Nanobody substitutions at a helical surface of the flagellar secretion chaperone FliS

The nanobody covers a helical surface of bacterial FliS, where a nonpolar patch of leucine and phenylalanine side chains is bordered by polar and charged residues. Every structure and every effect on binding described here is a computational prediction, and none has been measured.

Target sequence: MDNYKSIQIETATPERLLLMLYDGAIRFLNVAIQAIEDKQIETTHNNLLKAEAIIIELMSVLNFEVGGEISKNLFSLYDFMYRHLVQANIKKDADMVREVVGLLSDLRKTWAEAAIIAGQMRKDGKLGEQPGPTTGAITFAG

Starting nanobody: DVQLQESGGGLVQAGGSLRLSCAASGSISSILAIGWWRQAPGKEREFVARIYPGIGISLADSVKGRFTISIDSAENTLALQMNRLKPEDTAVYYCFAIYEDRYWGQGTQVTVSS

This is the structural model for those sequences.
Amino acid sequence: MDNYKSIQIETATPERLLLMLYDGAIRFLNVAIQAIEDKQIETTHNNLLKAEAIIIELMSVLNFEVGGEISKNLFSLYDFMYRHLVQANIKKDADMVREVVGLLSDLRKTWAEAAIIAGQMRKDGKLGEQPGPTTGAITFAG
Amino acid sequence: DVQLQESGGGLVQAGGSLRLSCAASGSISSILAIGWWRQAPGKEREFVARIYPGIGISLADSVKGRFTISIDSAENTLALQMNRLKPEDTAVYYCFAIYEDRYWGQGTQVTVSS
């Protein structure tokens, strides 16, 4: 019964794996928002920590040599999100969490567009012919 | 310490246009995200538009096709061009910017009469 897990792993592209991290963080944050409004302190804390861990992972995989200033700006923006969520947890402030969801959602849309373009190029056998700086700025490389 | 100052609000007829400006005291080259939120009477604050320099632009669905957001790096200002205004666009519009932290302006009133 492991065929379904193997198939999912084999079909996940680097772009799709990145989007899954974003989706995971956003899912945890939405649970935390509801938990704050329901005054469920433990659920709030646990889900904010899970989202924070994903943001740390996003920071750790940035490639500053390929991405240059874009990677530096992304790192700083992720750092703001992390710190903002720490404060949201202290204050139990759902609006601060919603701000981070908005930022992550915007960036997810950007990466989804890049993933569609990269997937089309891979299907056509043209991946690697694109100018590296433009593709590298959109695609993270470890 | 970053300060944000909005200008350009006012009264306009439905169908008209306004251009809001936001002057930022911090360097434009250090901006991670900059944009606008608005709050109508009796409603929660809602997102309008945001620029991530070098990365992209996001607009709320309710303003797509009518509003345009831009940065003038020479003048260190953010602009929101608002066209085909509707009475439901009536709100206080707040500039916000993310440098190392998030900063808000004090807001500028936009009133759209029918």
């Amino acid at each position: 019964m492991d065929n379904y897990k193997s198939i999912q792993i084999e079909t996940a592209t680097p772009e799709r794996l990145l989007l899954m991290l974003y989706d995971g963080a956003i899912r945890f944050l939405n649970v935390a928002i509801q938990a704050i409004e329901d005054k469920q302190i433990e659920t709030t804390h646990n889900n904010l920590l899970k989202a924070e861990a994903i943001i740390i992972e996003l920071m750790s995989v940035l490639n500053f040599e390929v991405g240059g200033e874009i990677s530096k700006n992304l790192f700083s923006l992720y750092d703001f999100m992390y710190r903002h969520l720490v404060q949201a947890n202290i204050k139990k402030d759902a609006d601060m969490v919603r701000e981070v969801v908005g930022l992550l959602s915007d960036l997810r849309k950007t990466w989804a567009e890049a993933a569609i373009i990269a997937g089309q190029m891979r299907k056509d056998g043209k991946l690697g012919e694109q100018p590296g700086p433009t593709t590298g700025a959109i695609t993270f490389a470890g | 310490d970053v300060q944000l100052q909005e200008s350009g609000g006012g009264l306009v007829q439905a169908g008209g246009s306004l251009r809001l400006s936001c002057a930022a005291s911090g360097s434009i080259s250090s901006i991670l995200a900059i944009g606008w939120w608005r709050q109508a009477p009796g409603k929660e604050r809602e997102f309008v538009a945001r620029i991530y320099p070098g990365i992209g632009i996001s607009l709320a669905d309710s303003v797509k096709g009518r509003f345009t957001i831009s940065i003038d790096s020479a003048e260190n200002t953010l602009a929101l061009q608002m066209n085909r205004l509707k009475p439901e666009d009536t709100a206080v519009y707040y500039c916000f910017a993310i440098y190392e932290d998030r900063y808000w302006g004090q807001g500028t009133q936009v009133t759209v009469s029918s």

Residues are numbered sequentially along each chain, without an antibody numbering scheme. All substitutions are in the nanobody, and target residues are marked as such or as FliS. Each step is made on, and compared with, the template, meaning the best design so far.

Step 1. L32V+I55L changes two aliphatic residues: Leu32 in CDR1, which lies against FliS Asn73, Ser76 and Leu77, and Ile55 in CDR2, which rests on FliS Leu74. Predicted binding is greatly reduced, and the starting design remains the template. The variant has no reliable placement on the target, so its contacts cannot be read. Both substitutions keep the nonpolar character, which suggests that side-chain shape matters at one site or both.

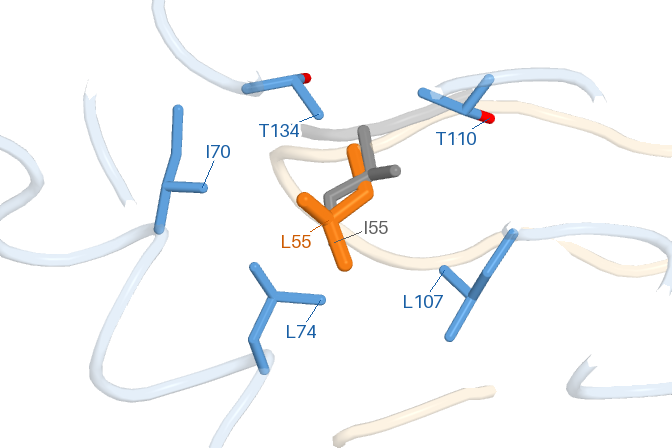
I55L, with the old side chain in gray, the new one in orange, and FliS Ile70, Leu74, Leu107, Thr110 and Thr134 in blue. Dashes in these pictures mark polar contacts in a single prediction; only those that persist from model to model count as bonds in the text.

Step 2. G56I+E100S replaces Gly56 in CDR2, which has no lasting target contact, and Glu100 in CDR3, whose backbone hydrogen-bonds to FliS Arg83. The modelled interface improves, and both substitutions enter the template. Ile56 grazes target Asp106 and Thr110, while Ser100 keeps the backbone bond, which needs no particular side chain. The gain may come from added surface in CDR2 or from removing a negative charge near a partly acidic face, but the two cannot be separated.

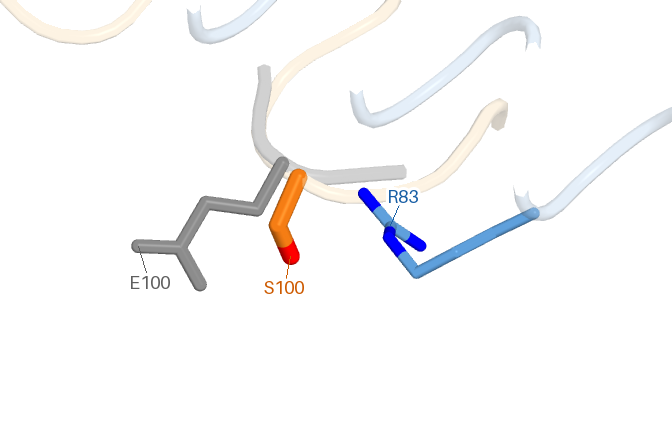
E100S beside FliS Arg83.

Step 3. S29L+Y99N alters Ser29 in CDR1 and Tyr99 in CDR3, neither of which holds a contact with the target. The variant is a much poorer predicted binder and is set aside. Leu29 finds no steady partner, Asn99 only brushes FliS Phe80, and nanobody Asp101 loses its salt bridge to FliS Arg83. That loss is a plausible cause, and it suggests that residues outside the interface can affect how their neighbours are presented.

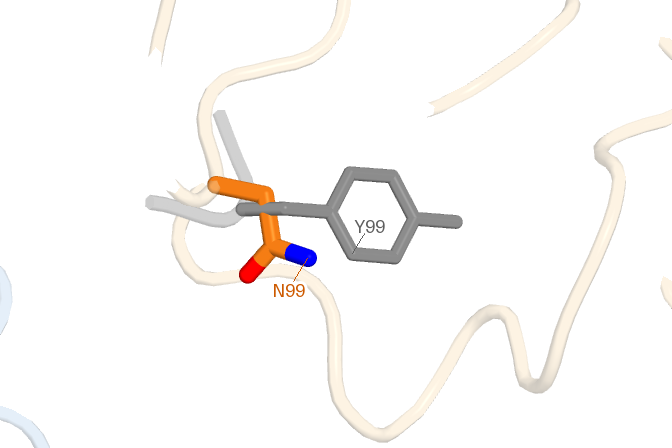
Y99N, with no target residue near enough to be drawn.

Step 4. I31L+P53V also changes residues without persistent target contacts, Ile31 in CDR1 and Pro53 in CDR2. It underperforms badly in silico, leaving the template as it is. No dependable bound arrangement emerges, so contacts offer no explanation. Proline restricts the backbone, and its removal may loosen CDR2, although this pair does not isolate that effect.

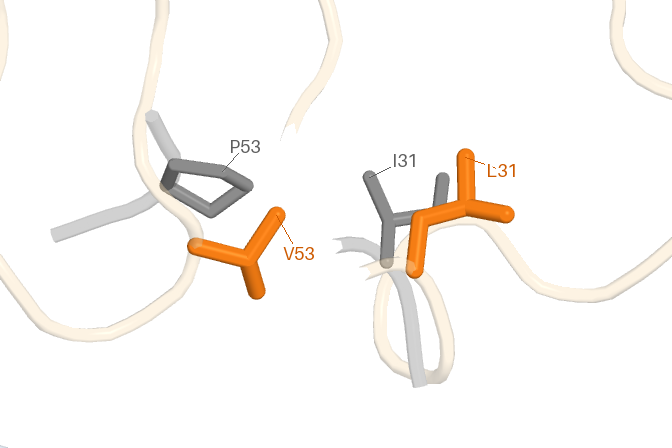
P53V and I31L, with no target residue within drawing range.

Step 5. L32G+Y52L removes the Leu32 side chain from FliS Asn73, Ser76 and Leu77. It also replaces Tyr52 in CDR2, which contacts target Leu77, Leu103, Asp106 and Leu107 and hydrogen-bonds to that aspartate. Predicted binding is reduced, and the pair is not adopted. Gly32 scarcely reaches the target, and Leu52 retains only FliS Leu77 and Leu107. Nanobody Ser58 and Ile98 lose packing on target Asp106 and Leu103, respectively. In return, Ile55 gains FliS Leu107 and Thr110, Ser100 hydrogen-bonds to FliS Asp79, and nanobody Lys64 is no longer near the like charge of FliS Lys109. The losses apparently outweigh these gains.

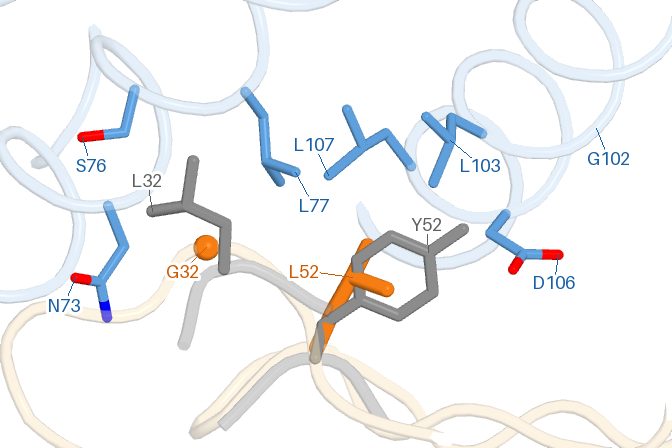
Y52L and L32G among FliS Asn73, Ser76, Leu77, Leu103, Asp106 and Leu107.

Step 6. L32F+I56L+I98V+D101L spans all three loops. In the template, Leu32 covers the patch around FliS Leu77, Ile56 skims FliS Asp106 and Thr110, Ile98 sits on FliS Phe80 and Leu103, and Asp101 pairs with FliS Arg83. The modelled interface deteriorates sharply, and nothing is kept. The complex is too uncertain to inspect. Leucine cannot replace the charge of Asp101, which is one likely cost, but any of the other substitutions could contribute.

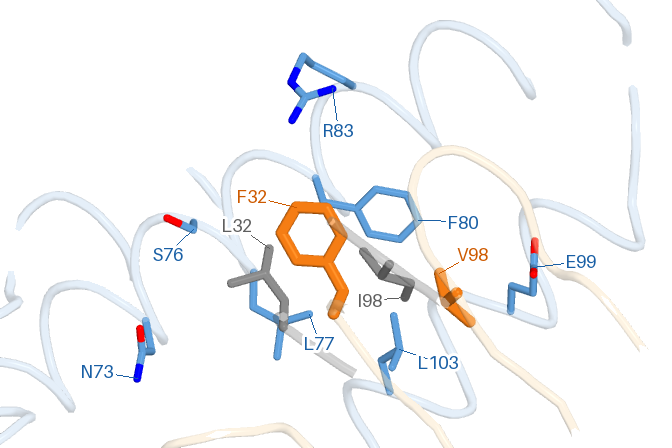
L32F and I98V with FliS Asn73, Ser76, Leu77, Phe80, Arg83, Glu99 and Leu103.

Step 7. I31L+Y52L recombines earlier substitutions. Ile31 has no regular target partner, whereas Tyr52 lies on FliS Leu77, Leu103 and Leu107 and both touches and hydrogen-bonds to FliS Asp106. This variant is predicted to bind more tightly and becomes the template. Leu31 stays off the target, and Leu52 settles against FliS Leu77 and Leu107. Nearby, Arg50 gains packing on target Gly102, Ile55 on target Leu107 and Ile56 on target Lys109, while Ser58 and Ile98 lose the same packing as in step 5. A smaller nonpolar residue at position 52 may let CDR2 fit the leucine patch more closely. The comparison also points toward P53V as the liability in step 4, and toward L32G or the absence of I31L in step 5.

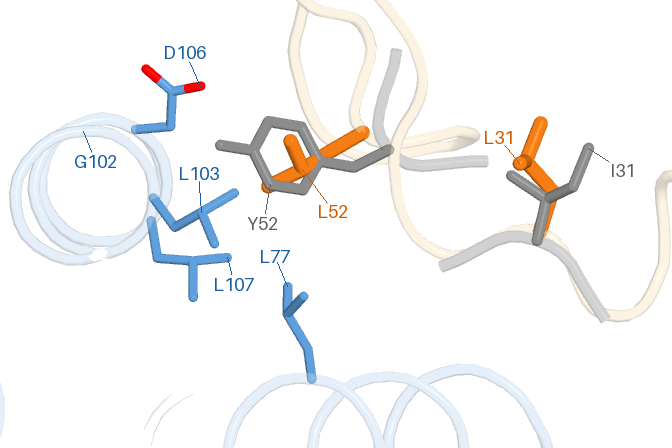
Y52L and I31L, shown with FliS Leu77, Gly102, Leu103, Asp106 and Leu107.

Step 8. L32Y+D101Q puts an aromatic ring where Leu32 meets FliS Asn73, Ser76 and Leu77, and a neutral amide where Asp101 forms its salt bridge with FliS Arg83. Predicted binding falls steeply, so the template stands. The model cannot place this nanobody with confidence. Loss of the charge pair, extra bulk in CDR1 or both could be responsible.

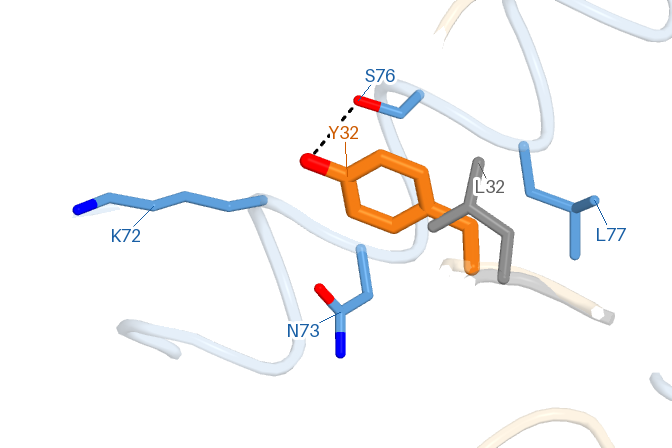
L32Y next to FliS Lys72, Asn73, Ser76 and Leu77.

Step 9. R50Y+I56N changes two CDR2 residues. Arg50 forms a salt bridge with FliS Asp106, hydrogen-bonds to the backbone of FliS Gly102, and lies along that glycine and FliS Leu103. Ile56 leans on target Asp106 and Lys109. The result is a far poorer predicted binder, and it is discarded. There is no trustworthy complex to examine, but tyrosine lacks the positive charge that suits the target aspartate, and asparagine offers less nonpolar surface than isoleucine.

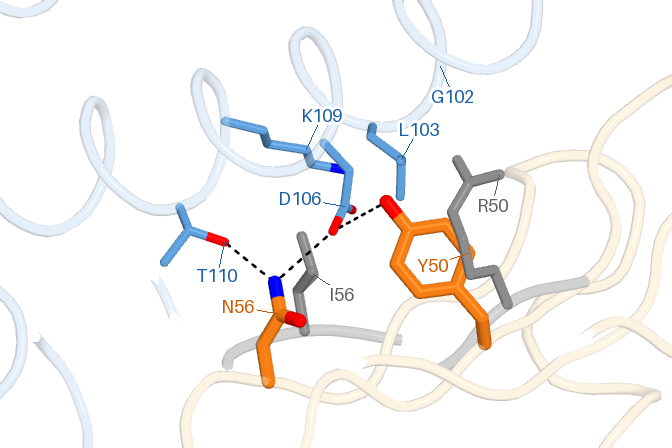
R50Y and I56N with FliS Gly102, Leu103, Asp106, Lys109 and Thr110.

Step 10. L32F+I55Y+I56T+R102M replaces Leu32 on FliS Asn73, Ser76 and Leu77, Ile55 on FliS Leu107 and Thr110, and Ile56 on FliS Asp106 and Lys109. It also removes Arg102 in CDR3, which rests on target Phe80 and forms a salt bridge with target Glu99. The variant underperforms by a wide margin in silico and is dropped. Phe32 keeps the leucine's partners, Tyr55 adds FliS Leu74 and Thr134, and Ile98 regains FliS Leu103. However, Thr56 loses target Lys109, and Met102 touches both of the arginine's partners without a salt bridge. Wider packing seems not to make up for these losses.

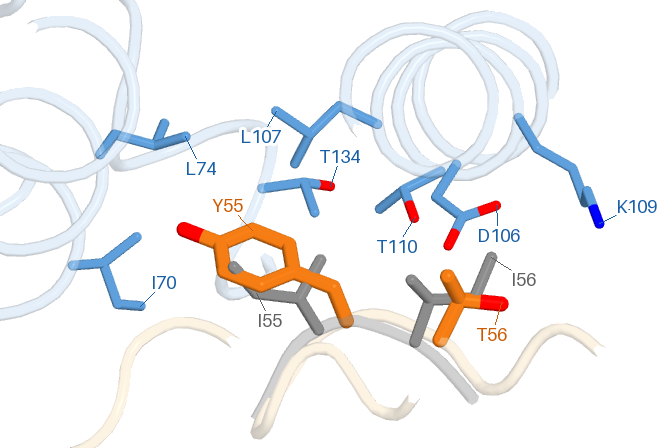
I55Y and I56T among FliS Leu74, Asp106, Leu107, Lys109, Thr110 and Thr134.

Step 11. L32M+R50M substitutes methionine both for Leu32, on the patch around FliS Leu77, and for Arg50, the partner of FliS Gly102, Leu103 and Asp106. The nanobody is predicted to bind much more weakly, and neither change is retained. Its position on the target is unresolved. Methionine can mimic the aliphatic stem of arginine but not its charged tip, so the result is consistent with a need for the polar interactions of Arg50.

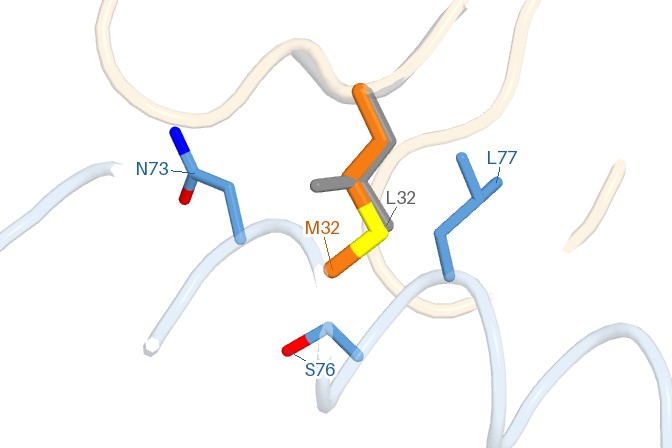
L32M, with the variant laid onto the template's pose, near FliS Asn73, Ser76 and Leu77.

Step 12. L52N+G54P exchanges Leu52, which contacts FliS Leu77 and Leu107, and Gly54, a CDR2 residue with no stable contact. The modelled interface deteriorates severely, and the template is unchanged. No convincing binding geometry is found. An amide is probably a poor match for the target leucines, and proline may force a backbone shape that the loop cannot accommodate.

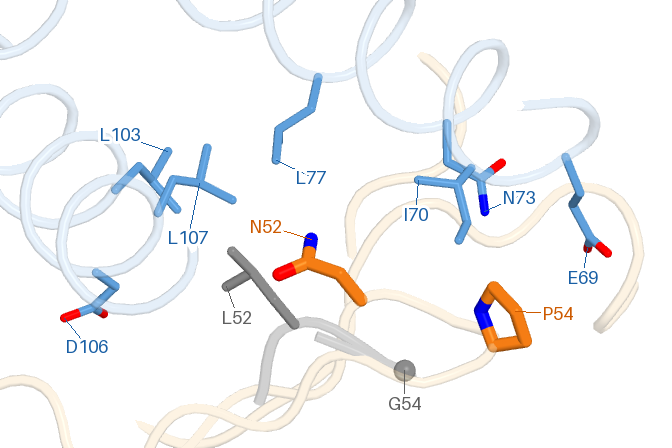
L52N and G54P with FliS Glu69, Ile70, Asn73, Leu77, Leu103, Asp106 and Leu107.

Step 13. R50D+I98V reverses the charge of Arg50, which engages FliS Gly102, Leu103 and Asp106, and shortens Ile98, which touches FliS Phe80. Predicted binding is strongly reduced, and the pair goes no further. Again the complex is too uncertain for contacts to be assigned. Repulsion between nanobody Asp50 and target Asp106 is a reasonable inference, possibly compounded by thinner packing from valine.

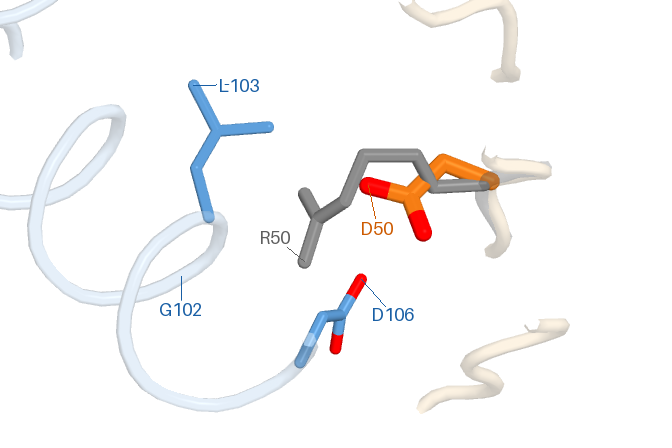
R50D, with the variant superimposed on the template's pose, beside FliS Gly102, Leu103 and Asp106.

Step 14. L32N+I56T introduces polar residues for Leu32, on FliS Asn73, Ser76 and Leu77, and Ile56, on FliS Asp106 and Lys109. This is a poorer predicted binder, so the template holds. Asn32 keeps only target Leu77, and Thr56 makes just glancing contact with target Asp106 and Thr110, although Ile98 recovers FliS Leu103. Diminished packing at the substituted sites is the likely cost.

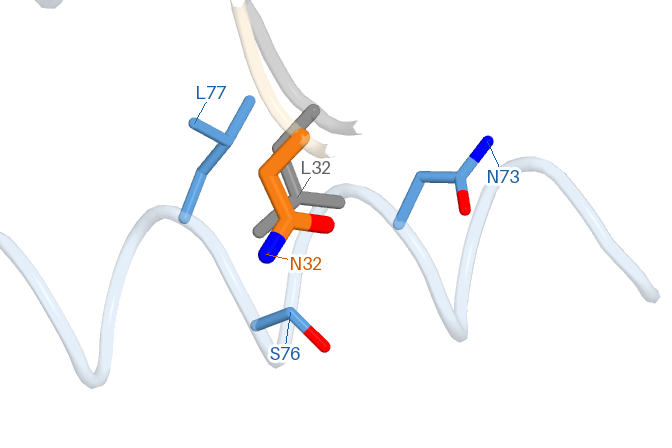
L32N with FliS Asn73, Ser76 and Leu77.

Step 15. I56Y+S58H enlarges Ile56, which lies against FliS Asp106 and Lys109, and Ser58 in CDR2, which hydrogen-bonds to the same aspartate. In silico the variant underperforms heavily, and it is not carried forward. Tyr56 keeps the same partners, His58 keeps the hydrogen bond and adds packing on the aspartate, and Arg50 stops packing against FliS Gly102. These modest changes do not explain so large a drop, though crowding by the two rings is possible.

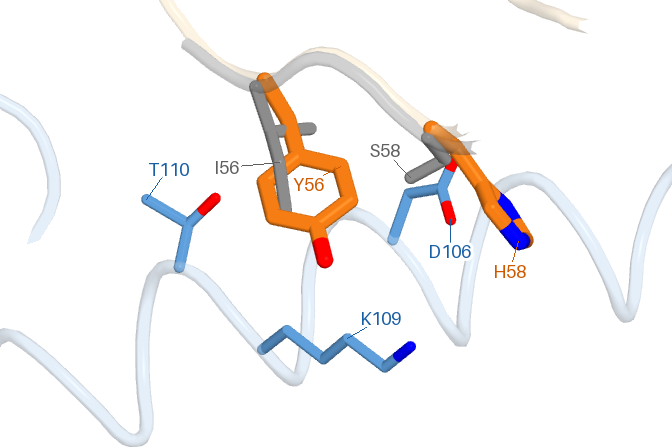
I56Y and S58H near FliS Asp106, Lys109 and Thr110.

Step 16. L32A+D101E trims Leu32, on FliS Asn73, Ser76 and Leu77, and lengthens Asp101, the salt-bridge partner of FliS Arg83. Binding is predicted to be far weaker, and both substitutions are left behind. Glu101 keeps the charge but loses the bridge, only grazing target Phe80 and Arg83. Ala32 still meets FliS Ser76 and Leu77, while Arg50 loses its packing on FliS Gly102. Ser29 gains a backbone hydrogen bond to target Asn73, and Ile55 reaches target Ile70 and Leu74. The result suggests that geometry matters as well as charge at position 101.

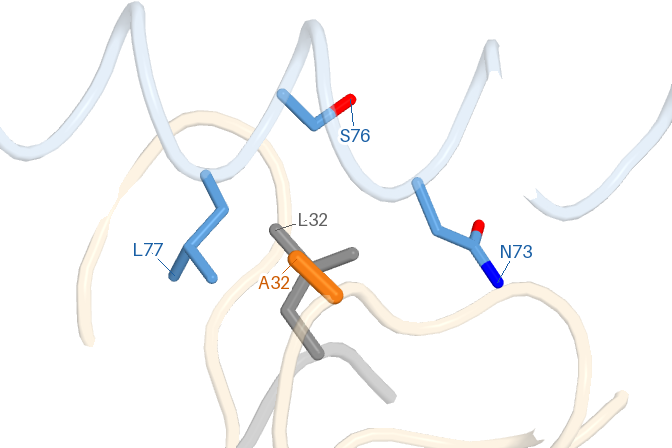
L32A beside FliS Asn73, Ser76 and Leu77.

Step 17. S29L+L32G+G54K+Y99N changes Ser29, which lightly touches FliS Glu69, and Leu32, which covers FliS Asn73, Ser76 and Leu77, along with Gly54 and Tyr99, which have no consistent contacts. The variant outperforms the template in silico and replaces it. Gly32 only skims the old patch, but the backbones of Leu29 and Leu31 now hydrogen-bond to FliS Asn73, and Ser30 bonds to FliS Glu69. Lys54 and Ile55 both meet target Ile70, Asn99 brushes target Ser76, and Arg50 gives up packing on target Gly102. Removing the side chain at position 32 may let the CDR1 backbone approach the helix, as alanine hints in step 16. Yet L32G and S29L+Y99N belong to poorer variants in steps 5 and 3, so any benefit probably depends on their combination, on Lys54 or on the newer template.

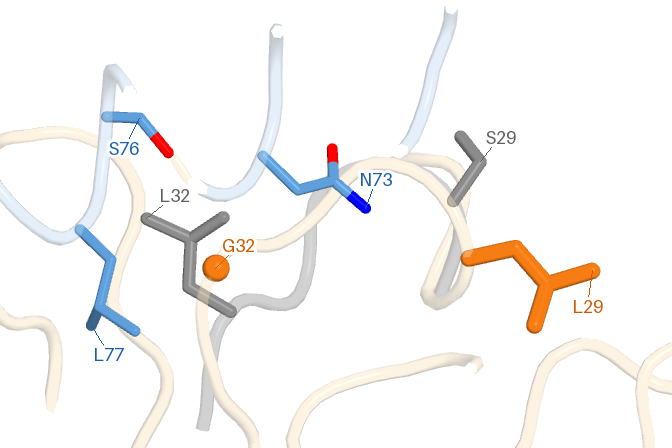
L32G and S29L with FliS Asn73, Ser76 and Leu77.

The design from step 17 is the best overall. It is a far better predicted binder than the starting nanobody, and its interface is modelled with confidence. It carries G56I+E100S, I31L+Y52L and S29L+L32G+G54K+Y99N.

Final nanobody: DVQLQESGGGLVQAGGSLRLSCAASGSILSLGAIGWWRQAPGKEREFVARILPKIIISLADSVKGRFTISIDSAENTLALQMNRLKPEDTAVYYCFAINSDRYWGQGTQVTVSS

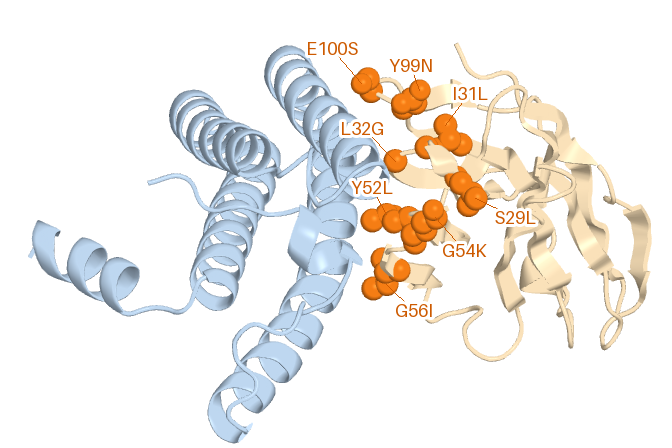
The whole final complex, with FliS in pale blue, the nanobody in pale orange and the side chains that differ from the start as orange spheres.

On this surface, the predictions favor aliphatic packing bordered by well-placed charges, with the caution that no substitution is tested alone. Nanobody Leu52 covers FliS Leu77 and Leu107, and Ile98 covers FliS Leu77 and Phe80. Ile55 lies across target Ile70, Leu74, Leu107 and Thr110, while Ile56 rests on target Asp106 and Lys109. The favored charges are Arg50 opposite FliS Asp106, Asp101 opposite FliS Arg83, and Arg102 opposite FliS Glu99, which framework Trp37 also touches. Small hydroxyl side chains suit positions 58 and 100, where they hydrogen-bond to target Asp106 and Asp79, respectively.

In CDR1, the predictions favor backbone hydrogen bonds to FliS Asn73 and a bond from Ser30 to FliS Glu69. Glycine at position 32 is favored only in the combination that makes these bonds, and leucine is otherwise the safer choice. The predictions weigh against variants that replace Arg50, Asp101 or Arg102, even with glutamate for aspartate. They also disfavor those that put an amide at position 52, remove Pro53, add proline at 54, shorten Ile98, make 56 small and polar, or introduce rings at 32, 55, 56 or 58.